Side-chain replacements in a minibinder against a Hymenobacter DUF4386 family protein

Target sequence: MLALLGPLAARPAAAQSAAQSAARSAAQPATDTLHPAVPPPAAAGPLGRFDAERRRLDQRGLLVLGGWAAGNLLVSGIATGQTDGSAHYFHQMNIGWGAVNLALAVPGLLAARRAARAPGGPAADRPGAVRAQGRTENLYLFNAGLDVAYLATGAYFLEKSRNPATDNPNRWRGYGQSLLLQGSFLLLFDGFQFAAHHRHGQALYPLLSRVRLGPGAVAVVLPLR

Starting binder: MSRREKEENSFIRFVISLLRKARKLKRDDDDDDDDDDDDDAVRIRAKIRVELLPDLLKFMFSD

Computed backbone of the complex, before any changes:
């Protein structure tokens, strides 16, 4: 049965390396000491630490969002049964916001924990880390724009609640007040997350300048300092 | 069933529809983006929140 693991000592090194690559993907319970592994992942370099910090900022944000959602579910879940009029609808909508925000935050936190328990191979390559940083900044900025739209909708609901012809004005008022609360929180949240990621992204320029000092990059990227 | 209970049931159905959208978008995103797990929550949140306003307005004016 020794044939299962690269049996012949007379095998050329190239054949042994090819067999090792195939065996690694097929069987992981045995030790790899007999077959030289694919080179170990490079130790986390400056770019890997840069991308890890981006992920940490996102995880902190998911904790804040989840905490906000849980707080809304707890406080408004009790208060909606104890209040009448516009306050009842205000708390009802807060529960809806809490449910949706929690459904978005918990899977993201669980995915982050899975990634931490299985620290992957090498850190993202340089283009991947740059794209991830830029995409993250743009998404938080886009989300902040949506938060402004929620605030505008809340103001519209409040104005509609003042119209004498409006049926059930307390519902429009309560929902409008909830949109103002939730939109304000989310705007601050998305704005702070954008600012934090934008500041983090500014650290990328010195890092890339140090790493990209090849002959072709000097005139374009280097600060004259 | 009281008026309040009818309104609460209608709201619960609305929220459940949003949660089903979020779960569907999470499944679709997992199928497409095996290489970029870190952006899932931000991207999915944006997709849901874009649809929230039209869905909320339909809910308010259909009810």

All structures and binding outcomes described here were predicted by computation, and none was measured.

1. With A46S and R49Y included, the binder was predicted to outbind the starting design. In its second helix, Arg49 had formed salt bridges with target Asp147 and Asp190. Tyr49 instead packed against target Trp97 and Leu186 and hydrogen-bonded to Asn101, suggesting that this largely hydrophobic site suited a ring with a polar tip. Binder Ser46 kept alanine's contact with target Phe142 and added a hydrogen bond to Asn143. This variant became the working design.

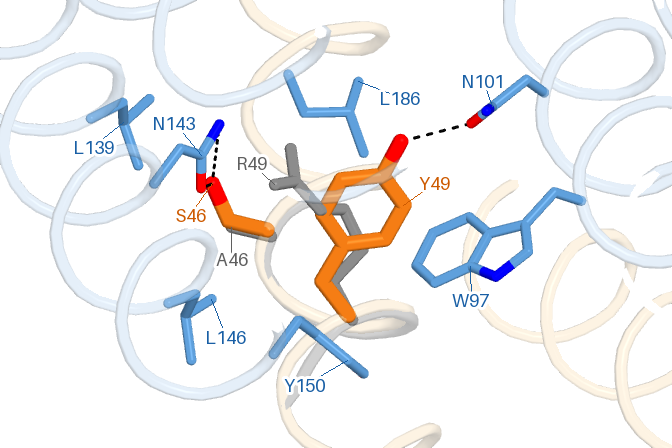
R49Y and A46S near target Trp97, Asn101, Asn143 and Leu186, with old side chains gray, new ones orange and target residues blue. Here and below, any dashes link polar atoms that lie close in one sampled model; the description keeps to bonds found in a majority of the models.

2. Binding was modelled for F11E, D39P and R45Y, which together hurt it severely. No reliable pose emerged, so the new contacts were unknown. Binder Phe11 had rested on target Gln92, Met93 and Gly96, while Asp39 and Arg45 had paired with target Arg135 and Asp190, respectively. Putting a charge in place of a packed ring may have been costly, but the replacements could not be separated. None was kept.

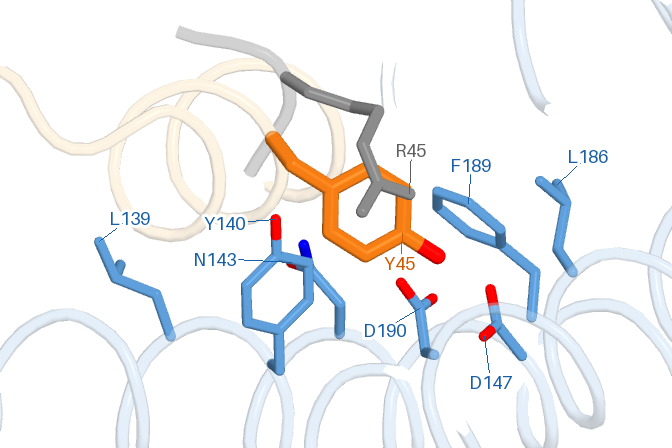
R45Y, laid onto the earlier design's pose, near target Leu186, Phe189 and Asp190.

3. Incorporating D38N and V50A did not appreciably alter predicted affinity. Asn38, in the binder's loop, lay against target Arg55 as aspartate had, and binder Ala50 still reached target Phe142 and Leu146. Neither the charge at 38 nor the branching at 50 seemed essential. The working design stayed unchanged.

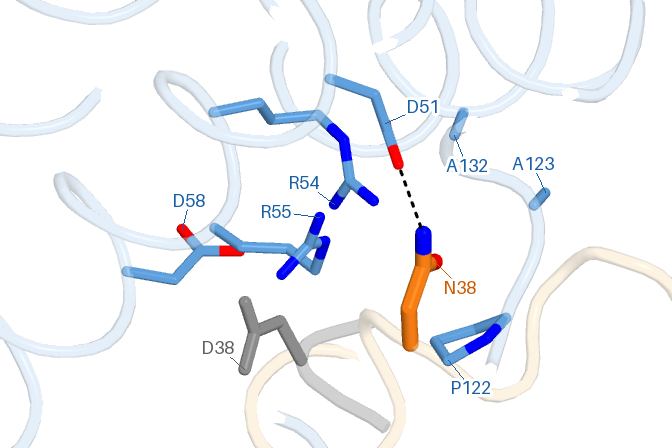
D38N near target Arg54, Arg55 and Asp58.

4. D36Q and L53N left the binder's modelled hold far looser than that of the working design. Loop position 36 made no lasting contact before or after. Binder Leu53 had packed against target Tyr150 and Thr153, whereas Asn53 touched and hydrogen-bonded to Tyr150 but lost Thr153. A polar amide probably made a poor substitute for leucine's nonpolar surface. The variant was dropped.

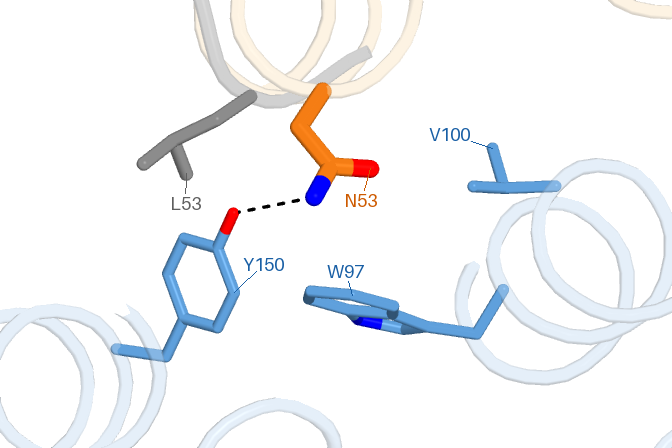
L53N near target Trp97, Val100 and Tyr150, with the old binder laid onto the new pose.

5. With F11S and L57Y present, the binder was expected to fall far short of the working design. Ser11, in its first helix, hydrogen-bonded to target Gln92 and Tyr175 but gave up the ring's packing on Met93 and Gly96. Binder Tyr57 met target Thr153 and Tyr156 in place of leucine's partner, Phe157. New hydrogen bonds apparently did not repay the lost packing, and neither replacement was retained.

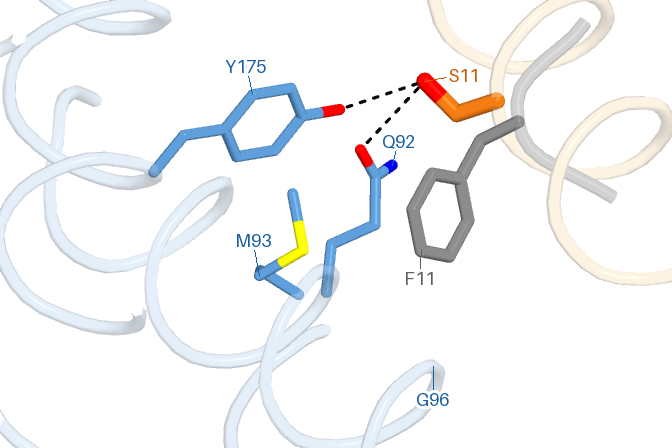
F11S near target Gln92, Met93, Gly96 and Tyr175.

6. Binding was computed for E8T, F11D and M60F, which weakened it greatly. Binder Thr8 hydrogen-bonded to target His88, which glutamate had only grazed, and binder Phe60 kept methionine's partners. Binder Asp11 engaged target Arg171 and Tyr175 but abandoned the patch around Met93. The missing ring was again the likeliest cause, uncompensated even by a salt bridge. The variant was set aside.

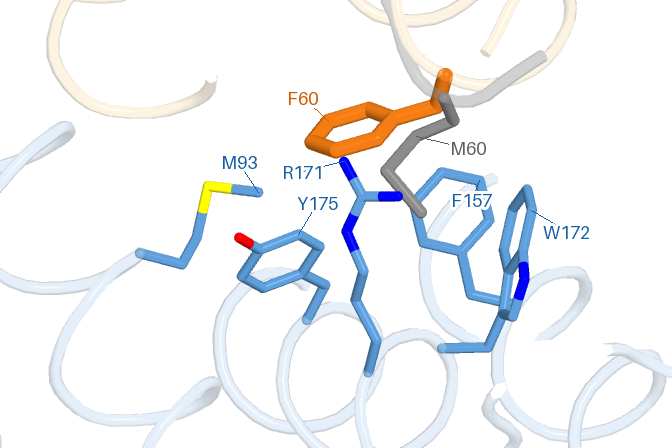
M60F near target Phe157, Arg171, Trp172 and Tyr175.

7. Introducing R4L, D36V and D37F made little difference to predicted affinity. Binder Arg4 had formed a salt bridge with target Asp84 and hydrogen bonds with His88 and the Thr80 backbone. Leu4 kept only the packing on His88, so those polar links seemed to contribute little net benefit. Binder positions 36 and 37 still had no persistent partner. The working design stood.

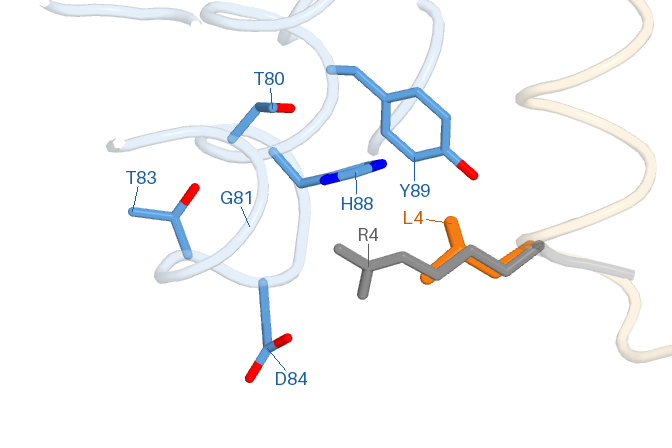
R4L near target Thr80, Asp84 and His88.

8. D39L, V42L and S46A left the computed hold about as it was. Binder Leu39 traded a salt bridge with target Arg135 for packing along Ala132, Arg135 and Thr136. Binder Leu42 added target Thr136 to valine's partners, Leu139 and Tyr140. Restoring alanine at 46 removed the hydrogen bond to target Asn143 without evident cost, pointing to Tyr49 as the main source of the earlier gain. Nothing was carried forward.

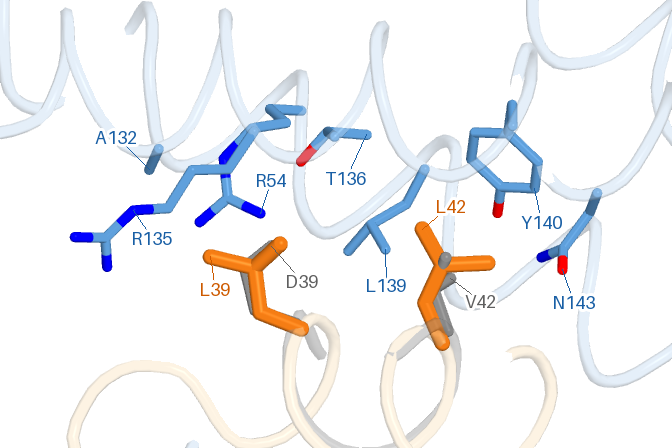
D39L and V42L near target Ala132, Arg135, Thr136, Leu139 and Tyr140.

9. Carrying I44Q and R45Q, the binder was predicted to track the working design closely. Binder Gln44 largely withdrew from target Leu104, although binder Ile48 and Tyr49 now packed there. Binder Gln45 also lay against that leucine and replaced arginine's salt bridge to target Asp190 with a hydrogen bond. A neutral donor apparently sufficed, but the variant was not adopted.

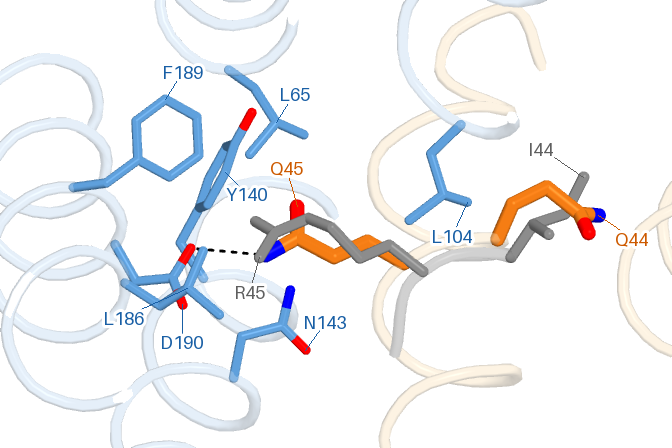
R45Q and I44Q near target Leu104, Asn143 and Asp190.

10. Binding was modelled for L52A, L56W and F59Y, which hurt it. Binder Leu52 had packed against target Trp97 and Tyr150, while alanine only brushed the latter. Binder Trp56 kept target Phe157 but exchanged Leu179 for Met93 and Tyr175, and binder Tyr59 gained a hydrogen bond to target Arg171. A gap at 52 or a poorer fit at 56 could have explained the loss. All were discarded.

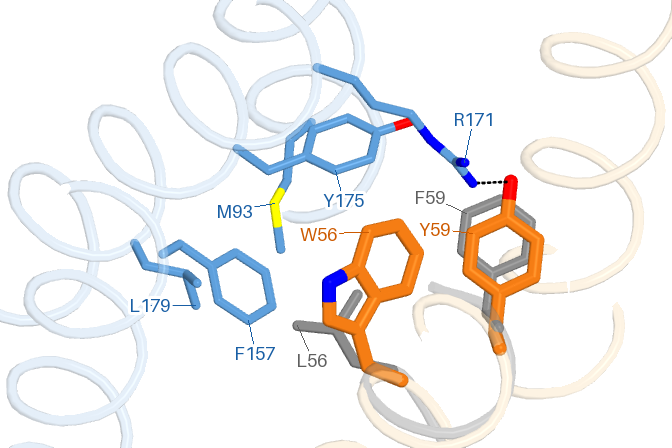
L56W and F59Y near target Met93, Phe157, Arg171, Tyr175 and Leu179.

11. Incorporating L53S and F59Y sharply reduced predicted affinity, and the binder could not be placed with confidence. Its Phe59 had scarcely touched the target, whereas its Leu53 had packed on target Tyr150 and Thr153. As with asparagine, a polar residue at 53 was the stronger suspect, although Tyr59 had also appeared in a weaker variant. The working design was retained.

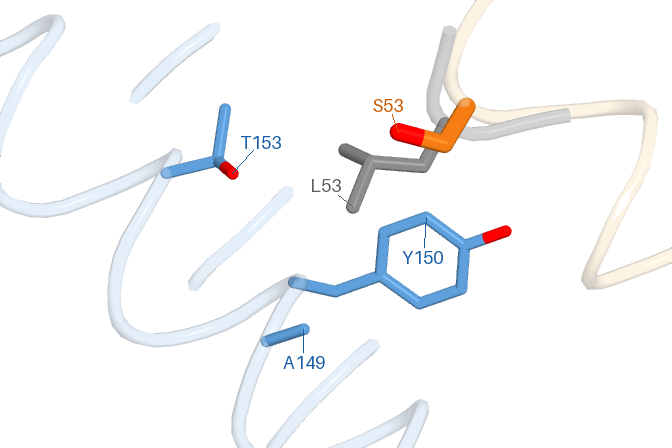
L53S near target Ala149, Tyr150 and Thr153.

12. R43V, M60V and F61N left the predicted hold essentially unchanged. Binder Val43 removed a positive charge from beside target Arg135, and binder Val60 still packed on target Phe157, Trp172 and Tyr175. Binder Asn61 lost phenylalanine's contacts with target Tyr156 and Lys160 and only skimmed Trp172. Either the helix end was tolerant or relief of repulsion offset the loss. The variant was not taken further.

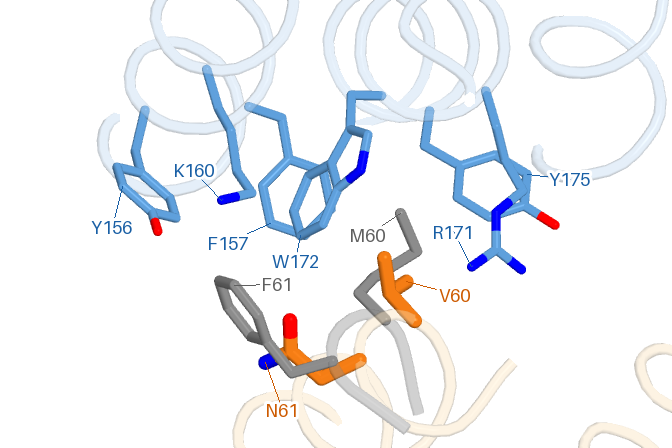
M60V and F61N near target Tyr156, Phe157, Lys160, Trp172 and Tyr175.

13. With D38H and S46A included, the binder was expected to match the working design closely. Its His38 kept aspartate's contact with target Arg55 and added a hydrogen bond, while its Ala46 again lost the bond to target Asn143. This reinforced the inference that the serine hydroxyl mattered little. The working design remained in place.

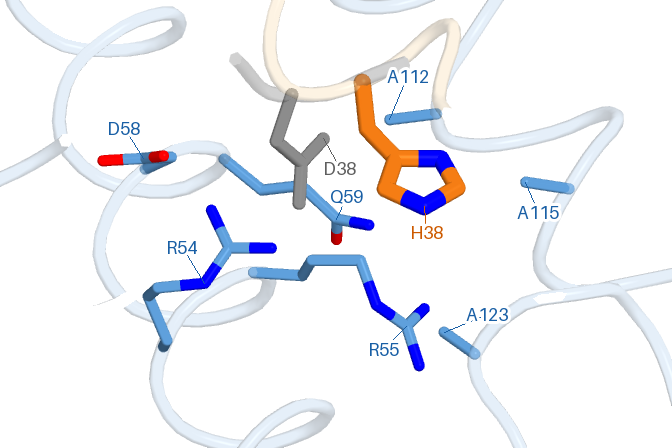
D38H near target Arg54, Arg55 and Asp58.

14. Binding was computed for R4H, Y49L and L57F, which impaired it greatly. Binder His4 swapped arginine's contacts for a hydrogen bond to target Tyr89. Binder Leu49 still packed on target Trp97 but lost Asn101 and Leu186, and binder Phe57 lost target Phe157, as tyrosine had. Since leucine had been tolerated at 4, the replacements at 49 and 57 were the more plausible causes. None was kept.

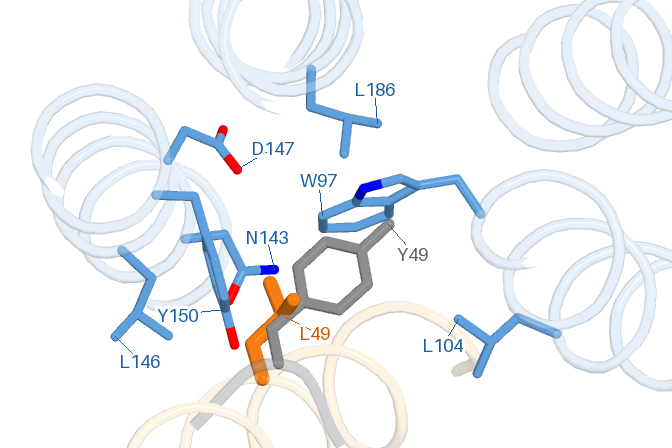
Y49L near target Trp97, Leu146, Tyr150 and Leu186.

15. Introducing E8D, K26Y and I48L boosted predicted affinity. Binder Lys26, in the first helix, had lacked a steady partner. Tyr26 packed on target Leu104, Pro107 and Gly108 and hydrogen-bonded to the backbone there, plausibly because glycine left room for a ring to approach. Binder Asp8 bonded to target His88 and Gln92, which glutamate had only grazed, and binder Leu48 packed on target Leu104 where isoleucine had brushed Val100. Their separate contributions were unresolved, and all entered the working design.

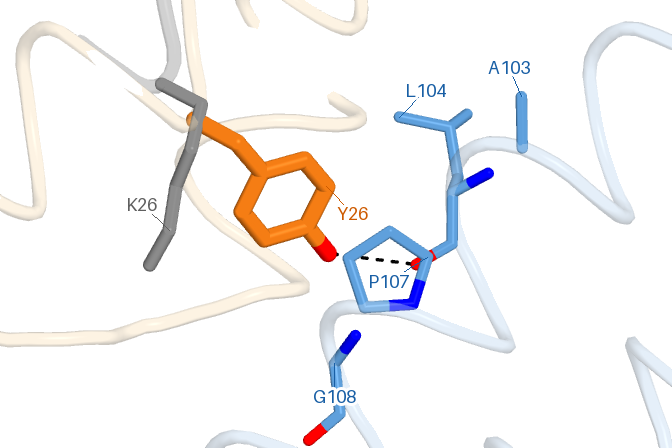
K26Y near target Ala103, Leu104, Pro107 and Gly108.

16. F11L and L48I left the modelled hold looser than that of the new working design. Binder Phe11 had spanned target Gln92, Met93, Gly96 and Tyr175, but leucine retained only Gln92. Binder Ile48 made only glancing contact with target Val100 and Leu104. Both replacements preserved hydrophobicity, so shape probably mattered at one or both sites. The variant was dropped.

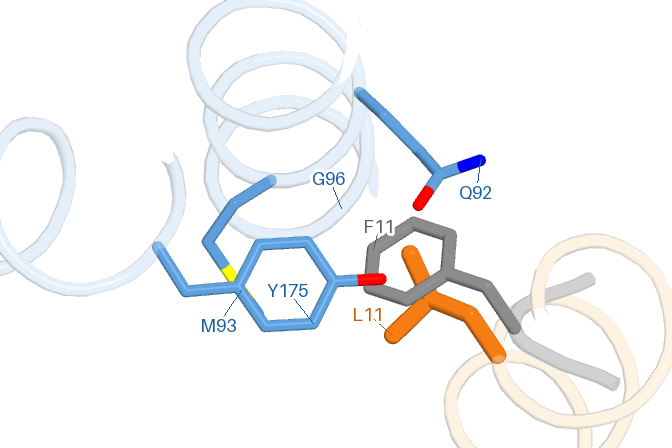
F11L near target Gln92, Met93, Gly96 and Tyr175.

17. With E7D, D39Q and V42L present, the binder was predicted to perform much like the working design. Its Asp7 preserved glutamate's hydrogen bonds to target Tyr89 and Asn168 and the salt bridge to Arg171. Binder Gln39 bonded to target Ala132, Arg135 and Thr136, where aspartate had lain against Ala111, and binder Leu42 again added target Thr136. The extra contacts brought no clear benefit and the replacements were not kept.

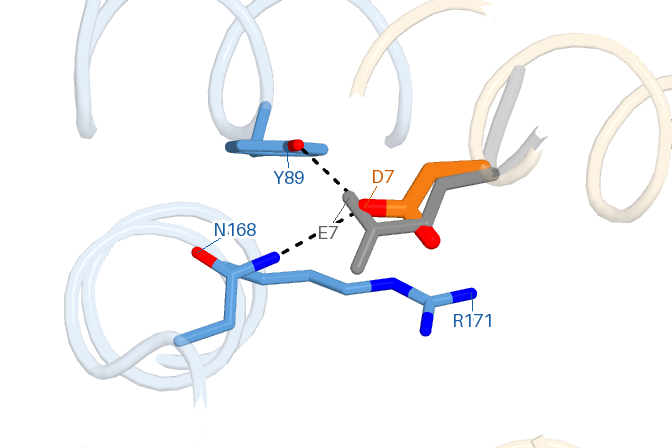
E7D near target Tyr89, Asn168 and Arg171.

The best design was that of variant 15, which carried E8D, K26Y, A46S, I48L and R49Y. It had a confidently modelled interface and was predicted to bind far better than the starting binder.

Final binder: MSRREKEDNSFIRFVISLLRKARKLYRDDDDDDDDDDDDDAVRIRSKLYVELLPDLLKFMFSD

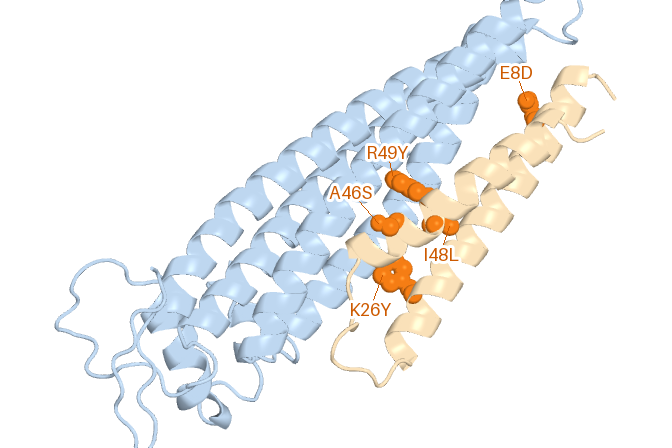
The final complex, with the target pale blue, the binder pale orange and side chains that differ from the start shown as orange spheres.

The predictions favored close-fitting aromatic and aliphatic side chains along both binder helices, though every inference came from combined replacements. The best-supported were binder Phe11 over target Met93 and Gly96, binder Tyr49 against target Trp97, Asn101 and Leu186, and binder Leu53 on target Tyr150 and Thr153. Leucines at binder positions 52, 56 and 57 appeared to continue this packing from target Trp97 to Phe157. Binder Tyr26 and Leu48 around target Leu104 were favored as a group with Asp8 beside target His88 and Gln92.

The predictions disfavored variants with polar or smaller residues at binder position 11, polar residues at 53, leucine at 49 or rings at 57. Binder loop positions 36 to 39 accepted varied side chains, with proline at 39 left in doubt, and the salt bridges from binder Arg4 and Arg45 seemed dispensable. Against this target, new hydrogen bonds and charge pairs were not predicted to make up for lost packing at the central sites.